The target is the DUF371 domain-containing protein from Ignisphaera.

Target sequence: MFAWDRKHCLLYQLRFDNALLFQHLYKLTSLLLKAKHCAPQNSALNPALNCLTLNNSRTLLTLAVEKVEAWGHENVKASHKTTFEITRDEHLTPRGDCIIAVRASKGVADLDPTFKDLIRRESSILIIVLEAGGFRDIVIARGSEKLELSDTRRIIVRKSRYIEGATLGIEANKAARDLSRELISSLRNPSTKLVARLIAIDLNPLLGGDNSQ

Starting minibinder sequence: MSEFDEEKLKKIEAKFEADNTLVKIEVEVDGYKLKARLYKDKDGKLRIHILLKYEDDEGINIIIFITI

The predicted pose of the binder on its target:
């Protein structure tokens, strides 16, 4: 259960497929054991090296952010059980029950190239902060190497693993019907602005990096 | 709204320096501060903590726990 105002903590628990994570965690554990025995000045990983690694290498980029703006529409229902969508389209009928906002500033293809590169990593997670009408909701999903990010008009987030040209995130914890009803109610006003903040995190630096083939 | 607020945040932030932390990373991009760590819990199981904060006074604080 999540309730949001200013200065809130939100606790989520995610489960990952352990097959690939175990391989990466095993490598990482071995590196830390070697570092304790072979690094005379440091019994753990150097925190400064972690920071430098994240700031100075394409292969070590860990965090990317993006912003999409969109607007409400009087026909926003947001009742769809498995997806939500933000669209550049201006028209919305009540049949579009996954759409939460229209007149989006970007489709998924228009996102920043650095953000797209990061979210296409198999160990990436996506955090979406939705804000409208003084209300906020947060969605957590996964990225994937299979993301197409090719659709120029739509951004879709799904509870399933299904991917098509507009899919930005999969295995999401929330679809349209799971979003705050206060947030959705505010988005029935066409003058209400939605700000969607997209945050991509690559967990690979915690999991042992790219030593895999 | 949540009594989990600042005291629990401080306790979680302190855990990044605990002896059971195996790896940690800190990154800042566009006012977002990310702290993430891999650690062993008291049962020896591997877990990931993620703390994401937005630097503005609005106070976004997101904590994610990942079980393996």
């Amino acid at each position: 259960m999540f309730a949001w105002d200013r200065k809130h903590c939100l606790l989520y628990q995610l489960r990952f497929d352990n097959a690939l994570l175990f391989q990466h965690l095993y490598k990482l554990t071995s590196l830390l054991l070697k570092a304790k025995h072979c690094a005379p000045q440091n019994s753990a990983l150097n925190p400064a090296l972690n920071c430098l690694t994240l700031n100075n290498s394409r292969t070590l980029l860990t965090l990317a952010v993006e912003k999409v703006e969109a607007w409400g529409h009087e026909n926003v229902k947001a009742s769809h059980k498995t997806t939500f969508e933000i669209t550049r389209d201006e028209h919305l009928t009540p049949r579009g029950d996954c759409i939460i906002a229209v007149r989006a500033s970007k489709g998924v293809a228009d996102l920043d190239p650095t953000f797209k590169d990061l979210i296409r990593r198999e160990s990436s997670i996506l955090i979406i902060v939705l804000e409208a009408g003084g209300f906020r909701d947060i969605v957590i999903a996964r990225g994937s190497e299979k993301l197409e990010l090719s659709d120029t008009r739509r951004i879709i987030v799904r509870k399933s693993r299904y991917i098509e040209g507009a899919t930005l995130g999969i295995e999401a914890n929330k679809a349209a019907r799971d979003l705050s009803r206060e947030l959705i109610s505010s988005l029935r006003n066409p003058s209400t602005k939605l700000v969607a903040r997209l945050i991509a995190i690559d967990l690979n630096p915690l999991l042992g990096g790219d030593n895999s083939q | 709204m949540s009594e989990f607020d600042e005291e629990k945040l401080k306790k979680i932030e302190a855990k990044f320096e605990a002896d059971n932390t195996l790896v940690k990373i800190e990154v800042e991009v566009d006012g977002y501060k990310l702290k993430a760590r891999l650690y062993k819990d008291k049962d020896g199981k591997l877990r990931i903590h993620i703390l994401l904060k937005y630097e503005d006074d609005e106070g976004i604080n997101i904590i994610i726990f990942i079980t393996i």

All structures and effects on binding here are computed predictions, presumably reasonable but not measured.

## Step 1: L38I

The swap L38I moves a side-chain branch closer to the backbone in binder strand 2, where the leucine rests against target L28. The result is a large predicted loss. The variant cannot be placed on the target with confidence, so its contacts offer no explanation. The starting design remains the running best.

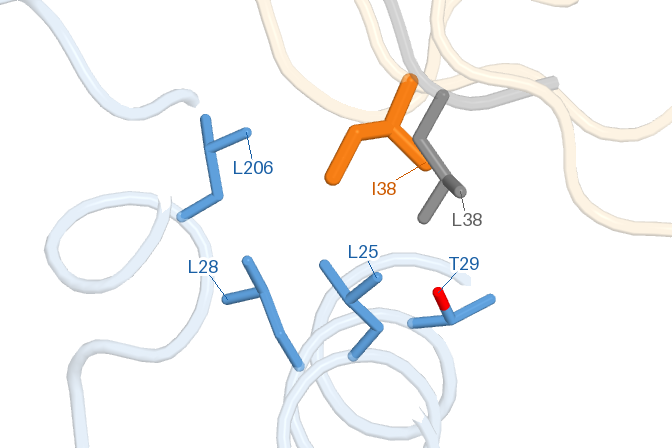
L38I with target L25, L28, T29 and L206; close-ups show the old side chain in gray, the new in orange and target residues in blue. Throughout, dashed lines are the polar contacts of just the one model drawn; some don't hold up in repeat predictions, and the text doesn't count them.

## Step 2: G59H and I60Y

G59H and I60Y enlarge neighbors in binder strand 4, where G59 makes a backbone hydrogen bond with target H8 and I60 lies against target R136. Together they bring a large predicted loss and are dropped. The binder shifts, and neither new residue holds a steady contact. Added bulk may disturb the strand pairing, though either swap could be responsible.

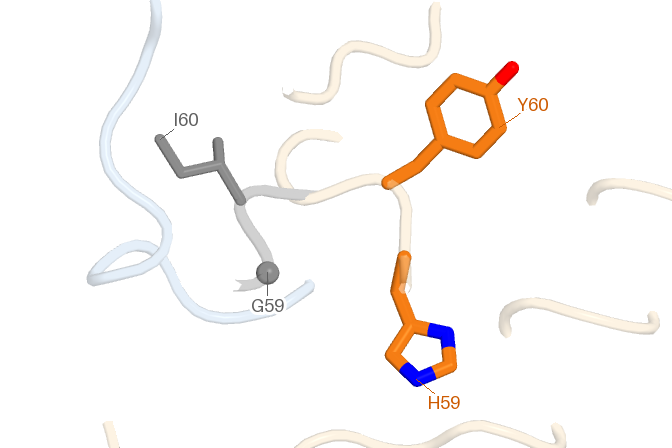
G59H and I60Y, with the old binder laid onto the new pose.

## Step 3: K8R

K8R replaces a helix 1 lysine that has no steady target contact. A predicted gain makes this the running best. The arginine keeps the positive charge and also lacks a steady partner, so the contacts leave the gain unexplained.

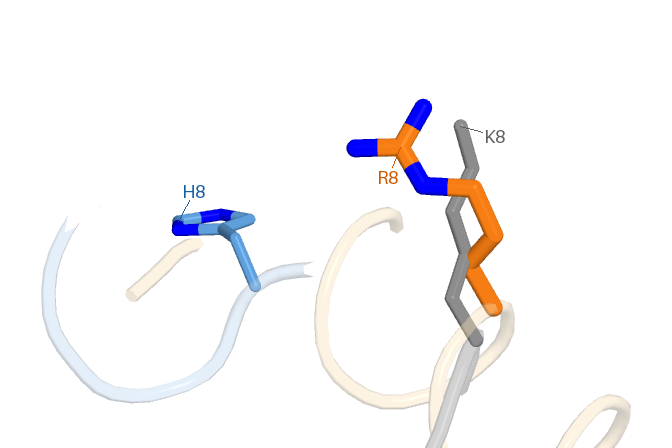
K8R near target H8, with the old binder laid onto the new pose.

## Step 4: F65L

F65L removes a ring from a strand 4 residue whose backbone pairs with target Y12. Predicted binding is about unchanged, and F65 stays. The leucine's backbone bonds to target Y12 and L14, while binder I66 loses its contact with target L14. Main-chain pairing needs no aromatic ring, which probably explains the tolerance.

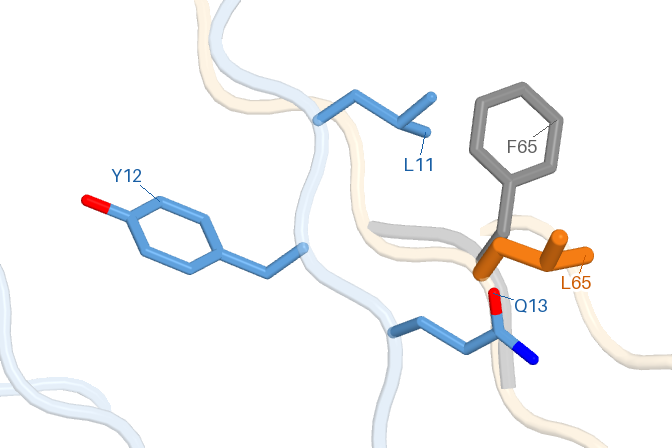
F65L with target L11, Y12 and Q13, the old binder laid onto the new pose.

## Step 5: L52M

In strand 3, L52M puts a longer, more flexible side chain where leucine touches target I199. The predicted loss is large, so L52 is kept. Methionine reaches both I199 and I127 of the target, and the binder moves. The extra reach may come at the cost of fit across the wider interface.

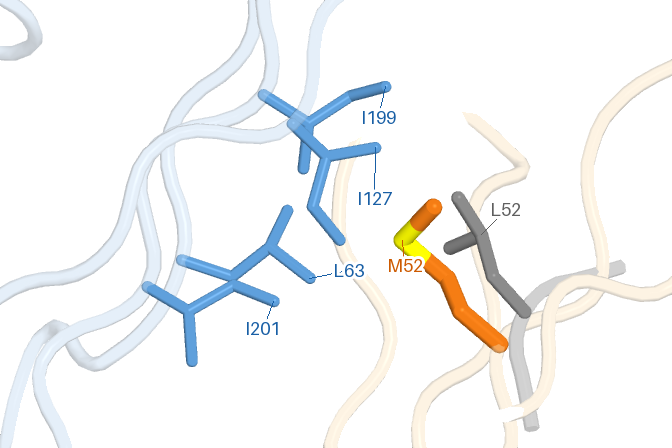
L52M among target L63, I127, I199 and I201.

## Step 6: I63V

I63V shortens a strand 4 residue that pairs through its backbone with target L10. The swap is predicted to be roughly neutral and is not carried forward. Valine preserves the pairing, plausibly because it shares isoleucine's beta branching and preference for strands.

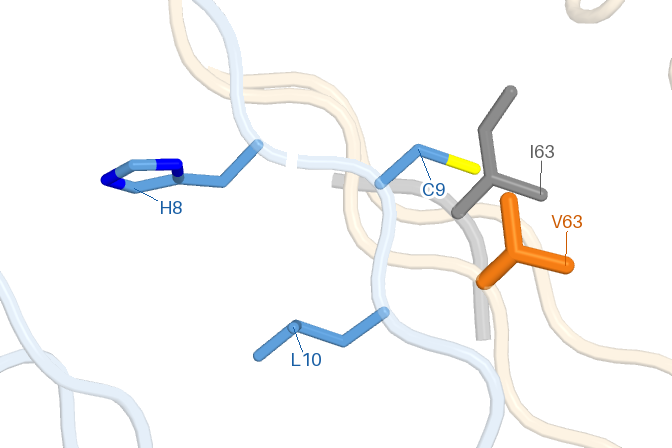
I63V beside target H8, C9 and L10.

## Step 7: I60T

I60T places a smaller, polar residue where isoleucine meets target R136. This yields a predicted gain and joins K8R in the running best. Threonine keeps the contact and adds a hydrogen bond to R136. As the pose adjusts, binder Y32 hydrogen-bonds to target R197 and binder Y54 settles against it, although the like-charged D5 residues of both chains draw close. A compact side chain with a hydroxyl probably suits these arginine surroundings better than a hydrocarbon.

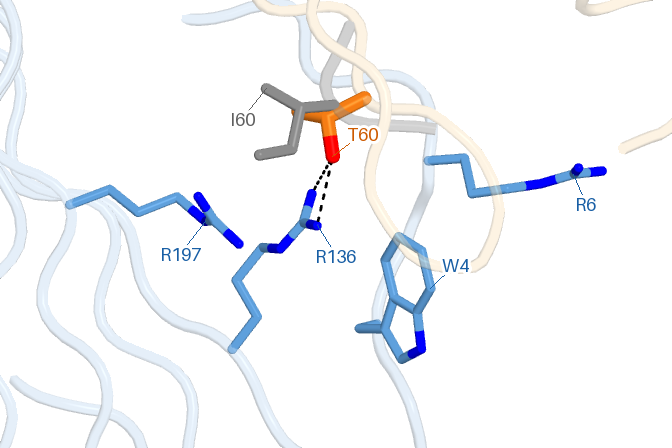
I60T with target W4, R6, R136 and R197.

## Step 8: T60W

T60W exchanges that threonine, hydrogen-bonded to target R136, for tryptophan. A large predicted loss follows, and T60 stays. No reliable pose emerges. Crowding is a likely cause, consistent with the loss when tyrosine occupies this position alongside G59H.

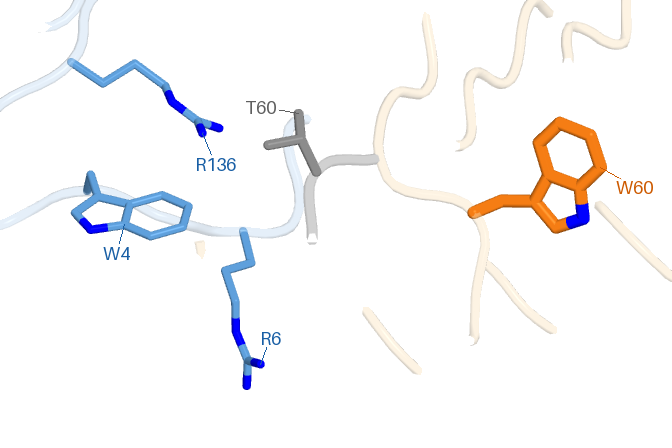
T60W laid onto the earlier design's pose, with target W4, R6 and R136.

## Step 9: V27L and I66L

V27L alters a strand 1 contact with target T62, and I66L a strand 4 contact with target L14. The pair gives a predicted loss and is set aside. Each leucine keeps the old contact, with L27 adding target L63 and L66 adding target F16. However, the binder shifts, and its I63 and F65 lose backbone bonds to target H8 and L10, respectively. Disturbed pairing may outweigh the added packing, but the swaps cannot be judged separately.

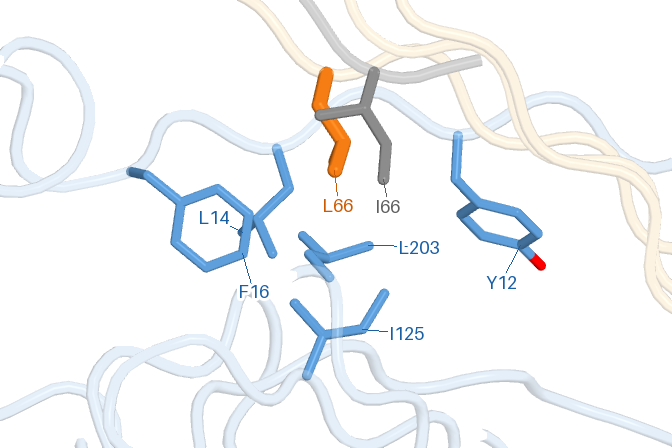
I66L among target Y12, L14, F16, I125 and L203.

## Step 10: K40L

K40L removes the charge from a strand 2 position with no lasting target contact. The outcome is a predicted loss, leaving the running best as it is. Leucine finds no steady partner either. It may simply expose hydrophobic surface, though the contacts give no clear cause.

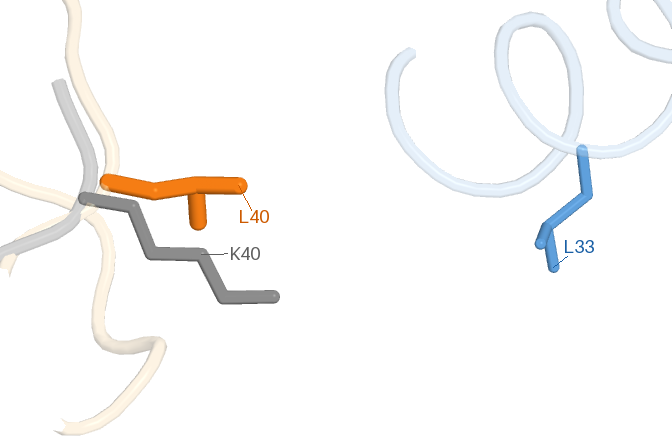
K40L near target L33.

## Step 11: I25F and I68L

I25F enlarges a strand 1 residue lying against target L206, while I68L reshapes the binder's C-terminal residue, which only grazes target L14 and L207. Both enter the running best with a predicted gain. In the shifted pose, F25 spans target T62, P205 and L206, and L68 meets target helix residues L21 and F22. Fuller coverage of these largely nonpolar patches is a plausible reason, but neither swap can take sole credit.

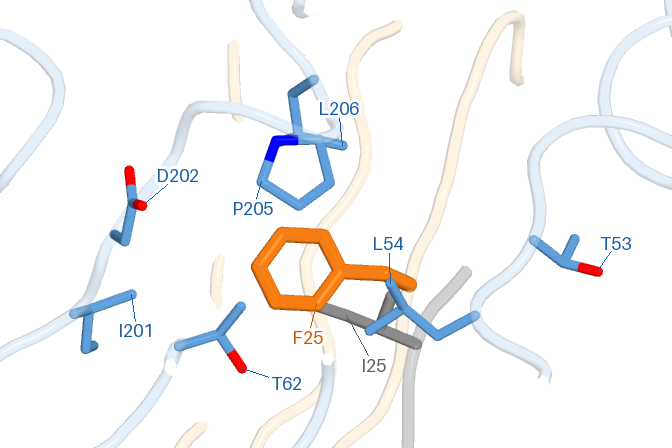
I25F with target residues including L54, T62, P205 and L206.

## Step 12: K24I

K24I makes a strand 1 position hydrophobic where lysine just brushes target L206. It produces a large predicted loss and is discarded. Isoleucine engages target L32 and L206, but the binder moves, separating its V23 from target L206 and its F25 from target P205. The new contacts may favor a placement that serves these neighbors less well.

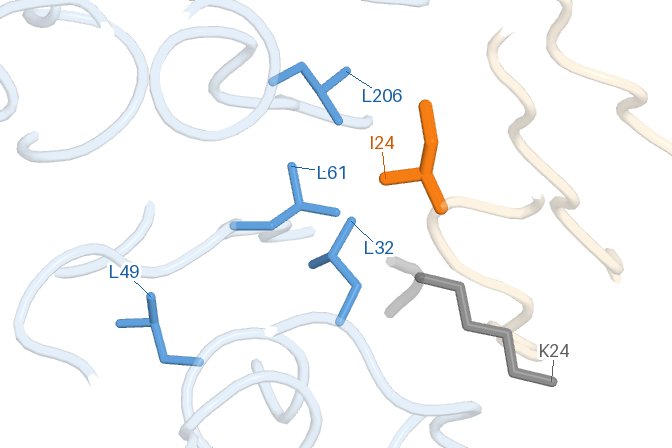
K24I with target L32, L49, L61 and L206.

## Step 13: E6V

In helix 1, E6V replaces a glutamate that has no regular partner on the target. The prediction shows essentially no change, and E6 is retained. Valine also makes no steady contact. The pose shifts and trades contacts elsewhere, perhaps with little net effect.

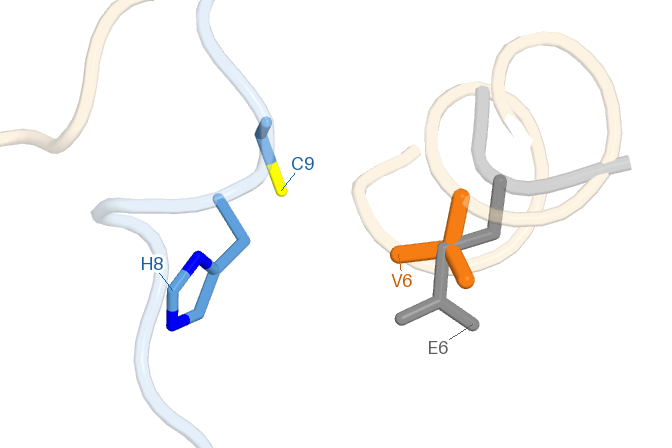
E6V near target H8 and C9.

## Step 14: A36E

A36E introduces a charge in strand 2, where alanine lightly touches target L206. With a predicted loss, the swap is left behind. Glutamate presses against L206, while binder F25 loses that same contact and binder L68 parts from target L21. A longer, charged side chain probably fits poorly in this hydrophobic area, where its carboxylate would be costly to bury.

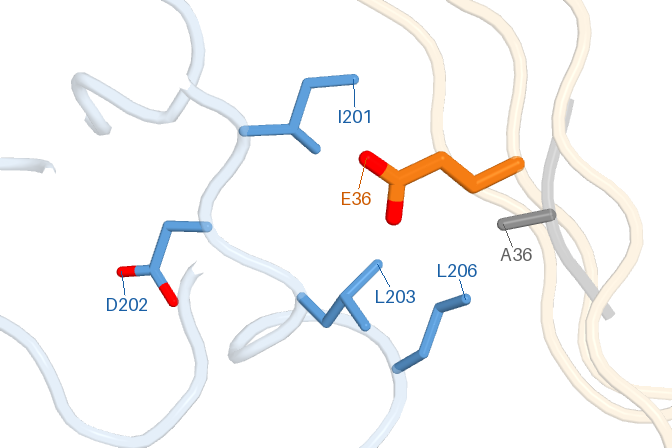
A36E with target I201, D202, L203 and L206.

## Step 15: D56T

D56T neutralizes a strand 3 aspartate that forms a salt bridge with target R136 but also sits near the negative target E131. The swap brings a predicted gain and is carried forward. Threonine only skims target E131, R136 and R197. The binder resettles, bringing its I12 against target L11 and Q13 and its L38 against target T29, while giving up some strand 4 packing and the hydrogen bond from T60 to target R136. Relief of repulsion, together with the new packing, may outweigh these sacrifices and the lost salt bridge.

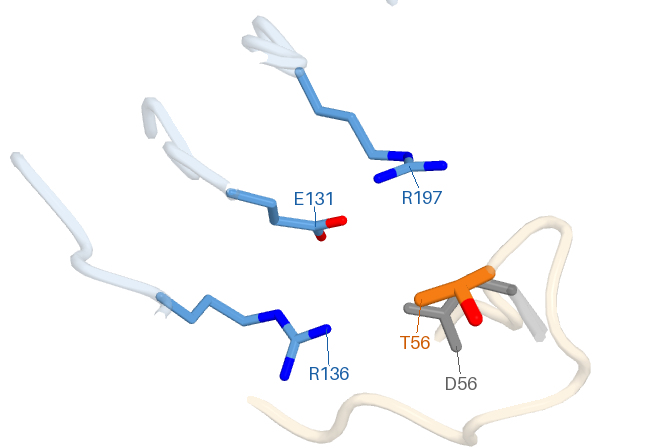
D56T with target E131, R136 and R197.

## Step 16: K24R

K24R keeps the charge of a lysine that now makes glancing contact with target L52, T53 and L206. The predicted loss is large, and K24 stays. Arginine leans on target L49 and the pose changes. Some strand 4 contacts return, but binder R8 loses a hydrogen bond to target Q13, and binder I12 leaves target L11 and Q13. As with isoleucine here, a new foothold may draw the binder out of a better arrangement.

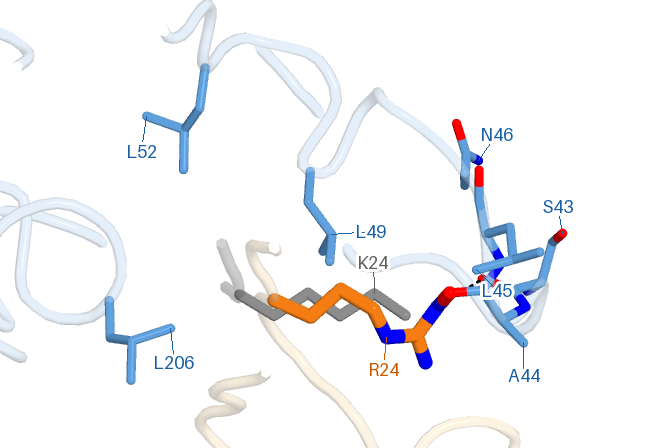
K24R with target residues including L45, L49, L52 and L206.

## The overall best design

The design from step 15 is the overall best. It carries K8R, I25F, D56T, I60T and I68L, and shows a large predicted gain over the start, with a confidently modelled interface.

Final sequence: MSEFDEERLKKIEAKFEADNTLVKFEVEVDGYKLKARLYKDKDGKLRIHILLKYETDEGTNIIIFITL

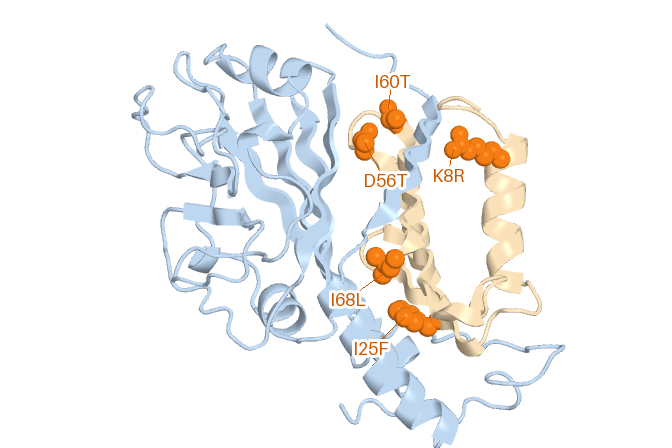
The final complex, with the target in pale blue, the binder in pale orange and side chains that differ from the start as orange spheres.

## What the target wants

The predictions favor a binder that pairs with the target's strand and covers the adjoining hydrophobic surface. Binder N61, I63, F65 and T67 supply backbone bonds along target H8 to F16, with valine tolerated at 63 and leucine at 65. The alternating binder residues I62, I64, I66 and L68 present hydrophobic side chains to target L10, Y12, L14 and F16.

Across the binder's sheet, V23, F25, A36 and I48 surround target L206, while V27, V29 and L34 cover target L63. The favored choices are a small nonpolar residue at 36, leucine at 38 and 52, and F25 together with L68. Near target E131, R136 and R197, the predictions prefer compact, neutral threonines at binder positions 56 and 60. They also favor arginine at 8, which in the final model hydrogen-bonds to target Q13.

The predictions argue against bulky aromatics at binder position 60, negative charge at 36 or 56, leucine at 40, and isoleucine or arginine in place of K24. Even conservative swaps can carry large predicted losses, and an added local contact is best judged by what happens to the strand pairing and packing around it.